Editing a Minibinder Against an HxlR-Type Helix-Turn-Helix Protein

The starting design is a helical minibinder of 91 residues: PKEEIIEKLEKYMKKEGLESNYDNQEIRDIVADGFLFFKEELEKRGYSEEQIIELFIDFSKTKPLESVEDFKKHFSKESLRKLIRKIDKLN

Its target is an HTH hxlR-type domain-containing protein from unclassified Candidatus Micrarchaeota: MLGNNKWRLLQEISRLYVPDILEALQNKPMRFTDLKKICKSQKTLTQRLHSLEDCGMVTTEVHKEKKQKVTVLYTLTQKGKSAIEIAQNVTKLS

This is the structural model for those sequences.
């Protein structure tokens, strides 16, 4: 339903959990399990993250930690960083 | 040995809330084949079985998977090779 209209980014940002997810990612890249603290439904979280990736606000990347451990992290793209900053400025209007 | 690792993977996937897909044998076979390919490739690169399982589960969560076709696409060798290439770039 959130299709290819000019308002799609705004509509995606407005979905439940999404502003909080984007704010968390604003601080640092995060694992899925970290984001589950915000959105406890795994199915919903997967849907939200996939939609955010599809519209270009989030990407998945791999990262090497100490001890050669590799993990999958969700990170904001430049578009995602810009989008959450704009949304935060909107909240200042109320 | 291969059956044992698939049972271990399925146990971990059940704990991660992916168990609803266990009712479809075709889906289980697709996931198992993908995992065995992924494991073989990552073992060559020195990753432990536990790291491989964790990475595979994390990868499974990156896309909503409903239909058999969703699973075929997501766990295809082509998709898994793309993930492996991303891992290779970390060196």
């Amino acid at each position: 339903m959130l299709g290819n209209n000019k308002w799609r980014l705004l509509q995606e940002i407005s979905r439940l959990y999404v502003p909080d997810i984007l704010e968390a990612l604003q601080n640092k890249p995060m694992r899925f399990t970290d984001l589950k603290k915000i959105c406890k439904s795994q199915k919903t979280l997967t849907q939200r993250l996939h939609s955010l990736e599809d519209c270009g606000m989030v990407t998945t990347e791999v990262h090497k930690e100490k001890k050669q451990k590799v993990t999958v992290l969700y990170t904001l793209t430049q578009k995602g960083k810009s989008a959450i900053e704009i949304a935060q400025n909107v909240t200042k209007l109320s | 040995p291969k059956e044992e690792i698939i049972e271990k993977l399925e146990k971990y996937m059940k704990k991660e809330g992916l168990e609803s897909n266990y009712d479809n044998q075709e889906i289980r076979d697709i996931v198992a084949d993908g995992f065995l390919f992924f494991k073989e490739e990552l073992e060559k690169r020195g990753y432990s079985e536990e790291q491989i399982i964790e990475l595979f589960i994390d990868f499974s969560k990156t896309k909503p998977l409903e239909s058999v076709e969703d699973f075929k696409k997501h766990f295809s060798k082509e998709s898994l090779r793309k993930l492996i290439r991303k891992i290779d770039k970390l060196n």

The binder's third helix and the following loop lie across target strand residues V70 and V72 and helical residues F32, Q42, T46 and H50. Its fifth helix rests against target V62. All structures and binding effects here are computed, and none has been tested experimentally. Every edit is in the binder, and each round is compared with the baseline, the best design so far.

Round 1 makes E16L/I87W, and the predicted outcome is a large loss of affinity. Binder E16, in helix 1, had hydrogen-bonded through its backbone to target Q42, while I87, in helix 5, grazed target V62 and V70. Tryptophan may be too bulky there, but the variant cannot be placed reliably and neither edit is isolated.

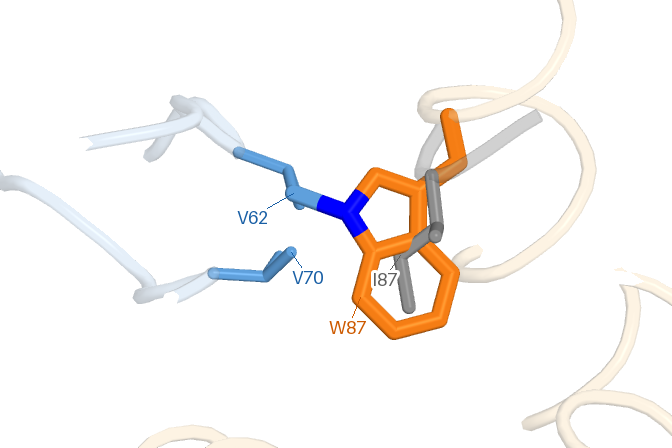
I87W beside target V62 and V70, with the old side chain gray, the new one orange and target residues blue, as in all close-ups. The close-ups each come from a single predicted structure, whose polar contacts are dashed; the text follows the consensus of the predictions, so the two can differ.

Round 2 tries Q51L/K86I, whose modelled hold is far looser than the baseline's. Binder Q51, in helix 3, lay lightly against target Q68 and K69, and K86, in helix 5, rested on target V62. Both edits remove polar groups, though no dependable pose emerges to show whether that is the cause.

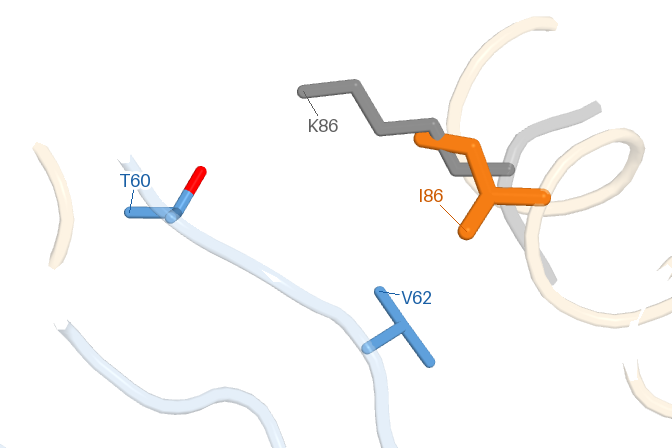
K86I with target T60 and V62.

In round 3, the Y47V/Q51D form is predicted to grip about as tightly as the baseline. Shortening binder loop residue 47 gives up its contact with target V70, and D51 only brushes target K69. The tyrosine's contact seems dispensable here, unless the aspartate compensates. The starting design stays.

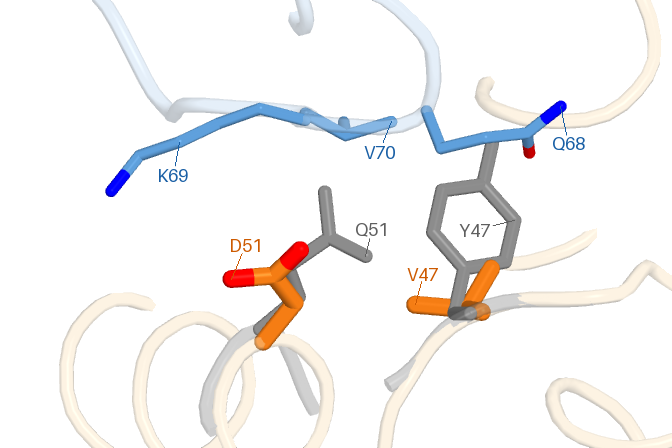
Q51D and Y47V with target Q68, K69 and V70.

Round 4, P64Q/L90E, is expected to hinder binding severely. Binder P64, in the loop after helix 3, lay against target T46, Q47 and H50, and L90, in helix 5, against target V62, H63, K64 and V70. Putting a charge among those valines could be costly, but the variant's placement is too uncertain to tell.

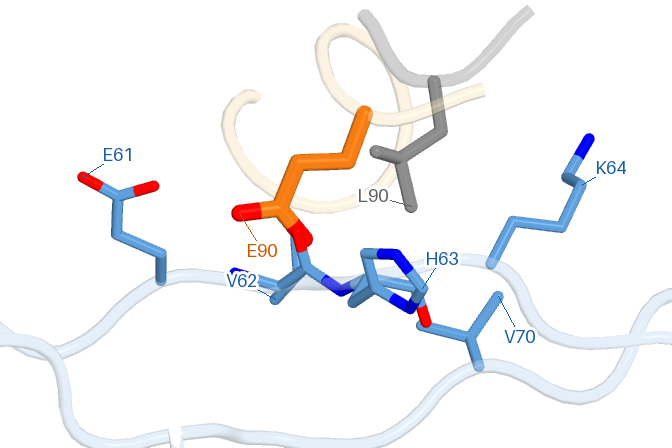
L90E laid onto the earlier design's pose, with target E61, V62, H63, K64 and V70.

For round 5, L55M/L90F, computed affinity declines sharply. Both binder leucines had touched target V70, L55 from helix 3. Their replacements are still hydrophobic, so shape may matter, although there is no trustworthy pose to check.

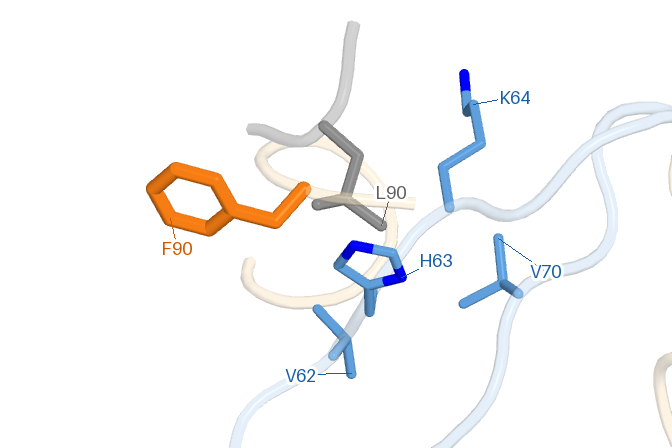
L90F laid onto the earlier design's pose, with target V62, H63, K64 and V70.

Round 6 makes Q51E/L83R, with a large predicted loss of affinity. Binder Q51 and L83, the latter in helix 5 near target V62, had only marginal contacts, which do not explain the result. The variant finds no settled position, perhaps because arginine disturbs the binder's own fold.

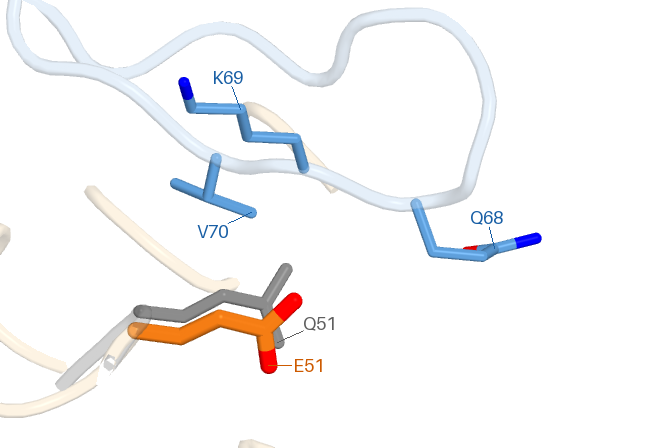
Q51E laid onto the earlier design's pose, with target Q68, K69 and V70.

Round 7 tries F59Y/K61F in helix 3, and the modelled hold is far firmer. Like the lysine, binder F61 lies against target F32 and Q42, but an aromatic ring plausibly suits F32 better than a charged chain does. Its backbone hydrogen bond moves from target T46 to Y74, while binder Y59 just reaches target V72.

Elsewhere, binder L18 settles on target F32 and T33, and the binder's G17 backbone bonds to target K36, although binder E16 loses its bond to target Q42. The edits share the credit, and the pair becomes the baseline.

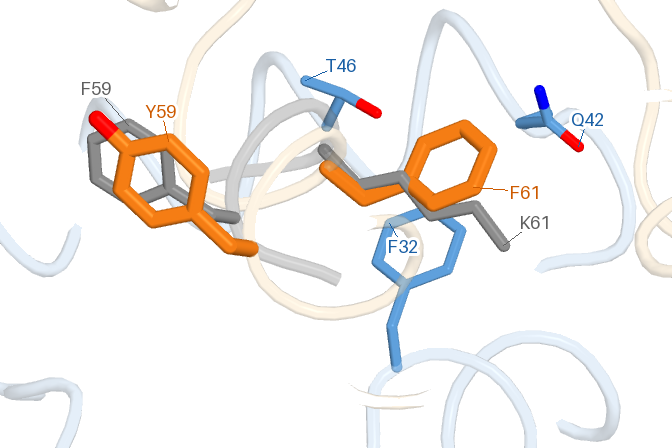
K61F and F59Y with target F32, Q42 and T46.

In round 8, the L18Y/L90F form is predicted to grip far less tightly. In the loop after helix 1, binder Y18 keeps target F32 and T33 but loses K36. Binder F90 keeps target V62, H63 and K64 but loses V70. The rings may fit less well than the leucines, and binder F61 also loses its bond to target Y74.

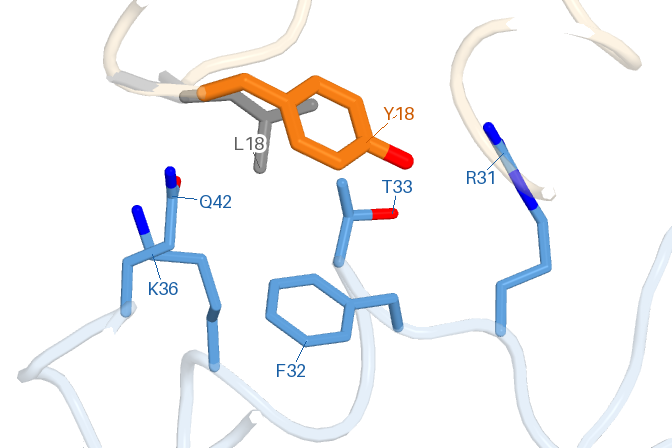
L18Y with target R31, F32, T33, K36 and Q42.

Round 9, E16Q/Q25E/F38L/Q51Y, is expected to help binding. Binder Q51 had touched target K69 and bonded to the target's V70 backbone. Y51 instead lies along target K66 and K69 and hydrogen-bonds to K66, a natural use of a ring and hydroxyl among long lysine chains. Binder Q16 skims target T33, and positions 25 and 38, in helix 2, make no lasting contact.

The binder's R45 backbone gains a bond to target Q68, while binder E54 loses a salt bridge to target R31. Y51 is the likeliest contributor, though it is not isolated. All four edits enter the baseline.

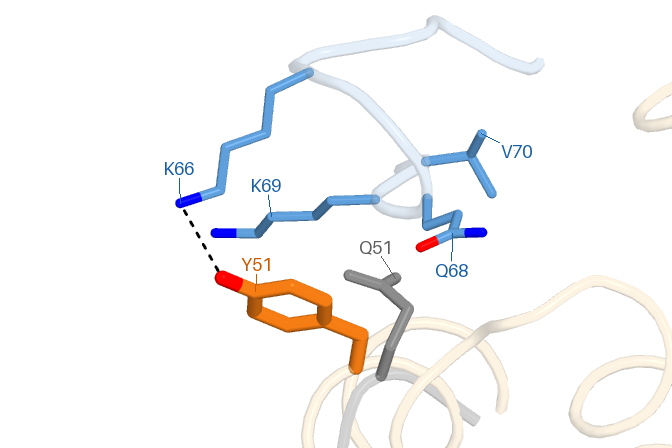
Q51Y with target K66, Q68, K69 and V70.

For round 10, L18W/Y59N, computed affinity stays about level. Binder W18 still covers target F32 and K36, adds Q42 and hydrogen-bonds to T33, so position 18 can accommodate a large ring. Binder N59 is as marginal at target V72 as the tyrosine was. Lost backbone bonds from binder E19 and R45 may offset the gains, and neither edit is kept.

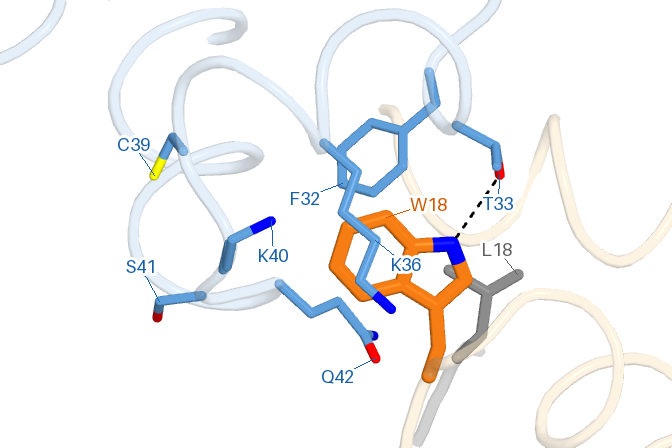
L18W with target F32, T33, K36, C39, K40, S41 and Q42.

Round 11 makes Y51N/T62S, with a predicted loss of affinity. Binder N51 touches target K69 and bonds to the V70 backbone, much as glutamine did, but no longer reaches K66. At the end of helix 3, binder S62 only grazes target T60, where threonine sat snugly. The smaller side chains may leave too little surface in contact.

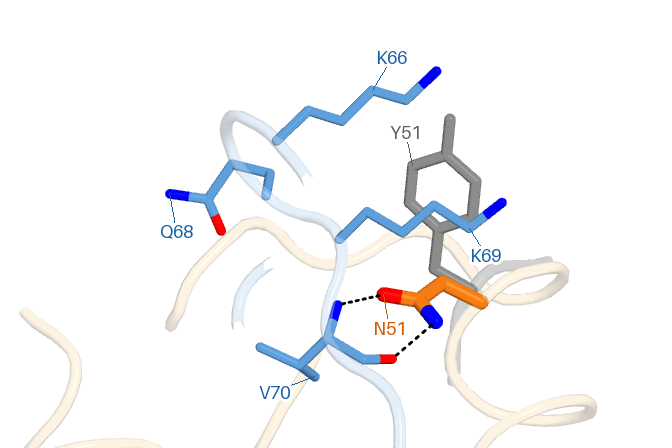
Y51N with target K66, Q68, K69 and V70.

Round 12 tries E19H/L55S, and the modelled hold is far looser. Binder loop residue H19 keeps the backbone bond to target Q42 and adds contact there. Binder S55 trades leucine's packing against target V70 and T71 for a hydrogen bond to the V70 backbone. That bond probably cannot replace the lost nonpolar cover.

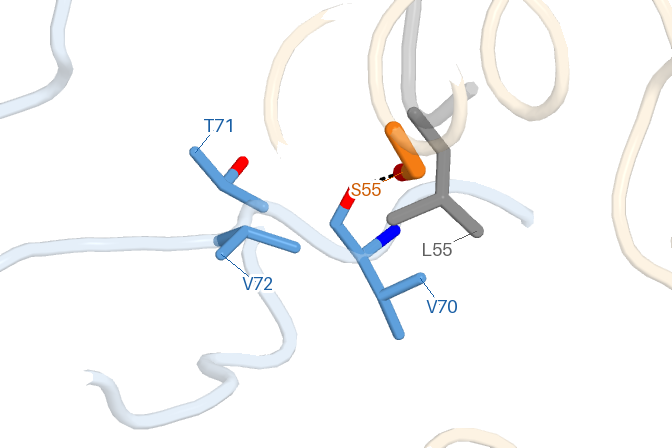
L55S with target V70, T71 and V72.

In round 13, the Y47V/T62Y form is predicted to grip less tightly. Binder V47 retains target Q68 but loses V70, while Y62 spreads from target T60 onto V72 and Y74. Meanwhile, binder L18 comes away from target F32 and T33. Since Y47V was tolerated alongside Q51D, the bulky Y62 may be shifting the binder, though the baseline has also changed.

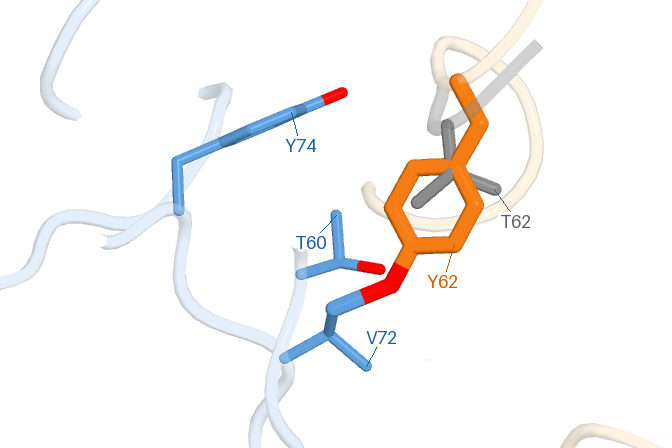
T62Y with target T60, V72 and Y74.

Round 14, L18N/D58E/F61R/L83V, is expected to hinder binding greatly. Binder L18 and F61 both lay against target F32, D58 in helix 3 formed a salt bridge with target R31, and L83 grazed target V62. Surrounding F32 with polar groups is a plausible cause, but with four edits and no reliable pose this remains a guess.

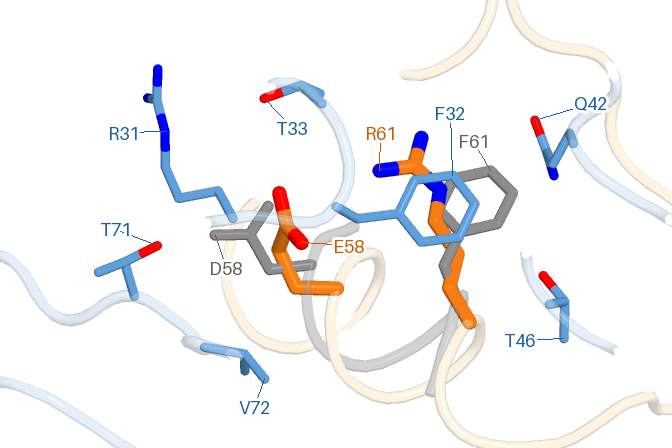
F61R and D58E with target R31, F32, T33, Q42, T46, T71 and V72.

For round 15, T62S/P64A, computed affinity improves. Binder S62 keeps contact with target T60, and A64 keeps target H50 while releasing T46. Binder D58 exchanges contact with target V72 for a hydrogen bond to T71, and binder Y59 closes onto V72.

Removing proline may let the end of helix 3 reseat. T62S also appeared in round 11, which suggests that the loss there owed more to Y51N, or that serine needs A64 beside it. Both edits join the baseline.

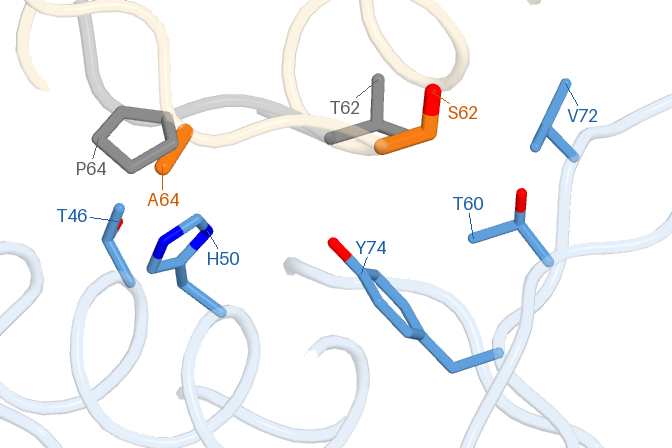
T62S and P64A with target T46, H50, T60, V72 and Y74.

Round 16 makes Y47S/L90V, with a large predicted loss of affinity. Binder Y47 had covered target Q68 and V70, and L90 target V62, H63 and K64. Shorter side chains may fail to reach these partners, but the model leaves the variant's position unresolved.

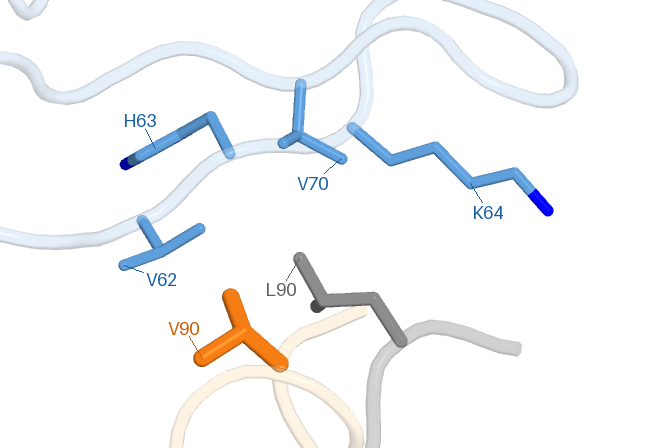
L90V laid onto the earlier design's pose, with target V62, H63, K64 and V70.

Round 17 tries L18A/Y47L/Y59E/N91K, and the modelled hold is far looser. Binder L47 and E59 preserve their predecessors' contacts, and terminal K91 remains marginal at target K64. Binder A18, however, loses target F32 and T33, and hydrogen bonds from binder Y12, G17 and E19 disappear. This points to alanine unseating that region, without isolating it.

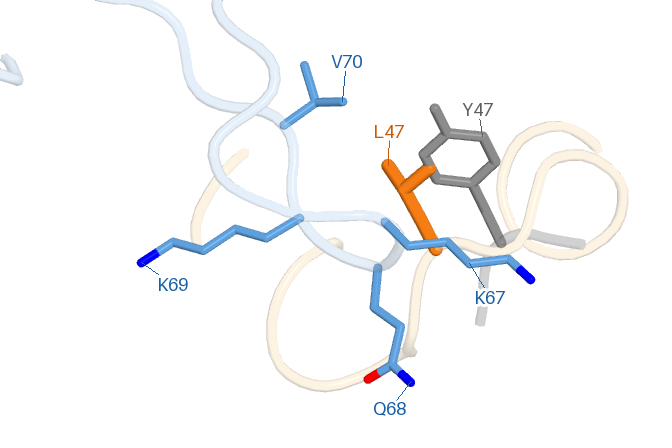
Y47L with target K67, Q68, K69 and V70.

The best design is that of round 15, carrying E16Q/Q25E/F38L/Q51Y/F59Y/K61F/T62S/P64A. Its interface is confidently modelled, and it is predicted to bind far better than the start.

Final sequence: PKEEIIEKLEKYMKKQGLESNYDNEEIRDIVADGFLFLKEELEKRGYSEEYIIELFIDYSFSKALESVEDFKKHFSKESLRKLIRKIDKLN

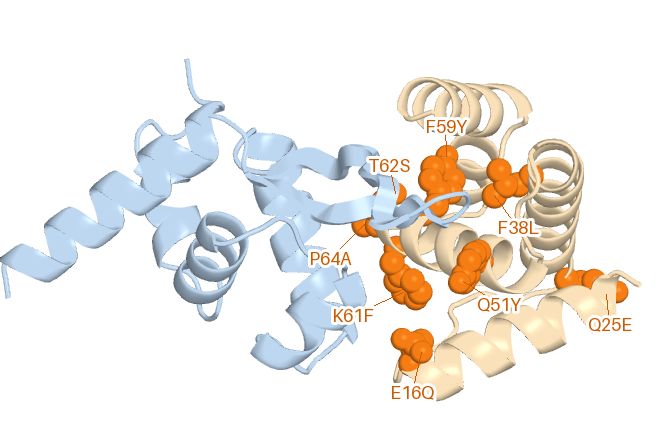
The final complex, with the target pale blue, the binder pale orange and side chains that differ from the start as orange spheres.

The predictions favor hydrophobic cover for target F32, supplied by phenylalanine at binder position 61 and leucine at 18, where tryptophan also appears acceptable. Along the target's strands, they favor tyrosine at binder 51 against K66 and K69, leucine at 55 against V70, and leucine at 90 against V62. Small residues at binder 62 and 64 work together near target T60 and H50. Around these contacts, the preferred design retains salt bridges from binder E54, D58 and K63 to target K69, R31 and E53, respectively.

The changes to avoid appear to be small or strongly polar residues at binder 18 and 55, a positive charge at 61, a bulky ring at 62, and replacing leucine 90. Each was tried alongside other edits, so these preferences are inferences from predicted combinations.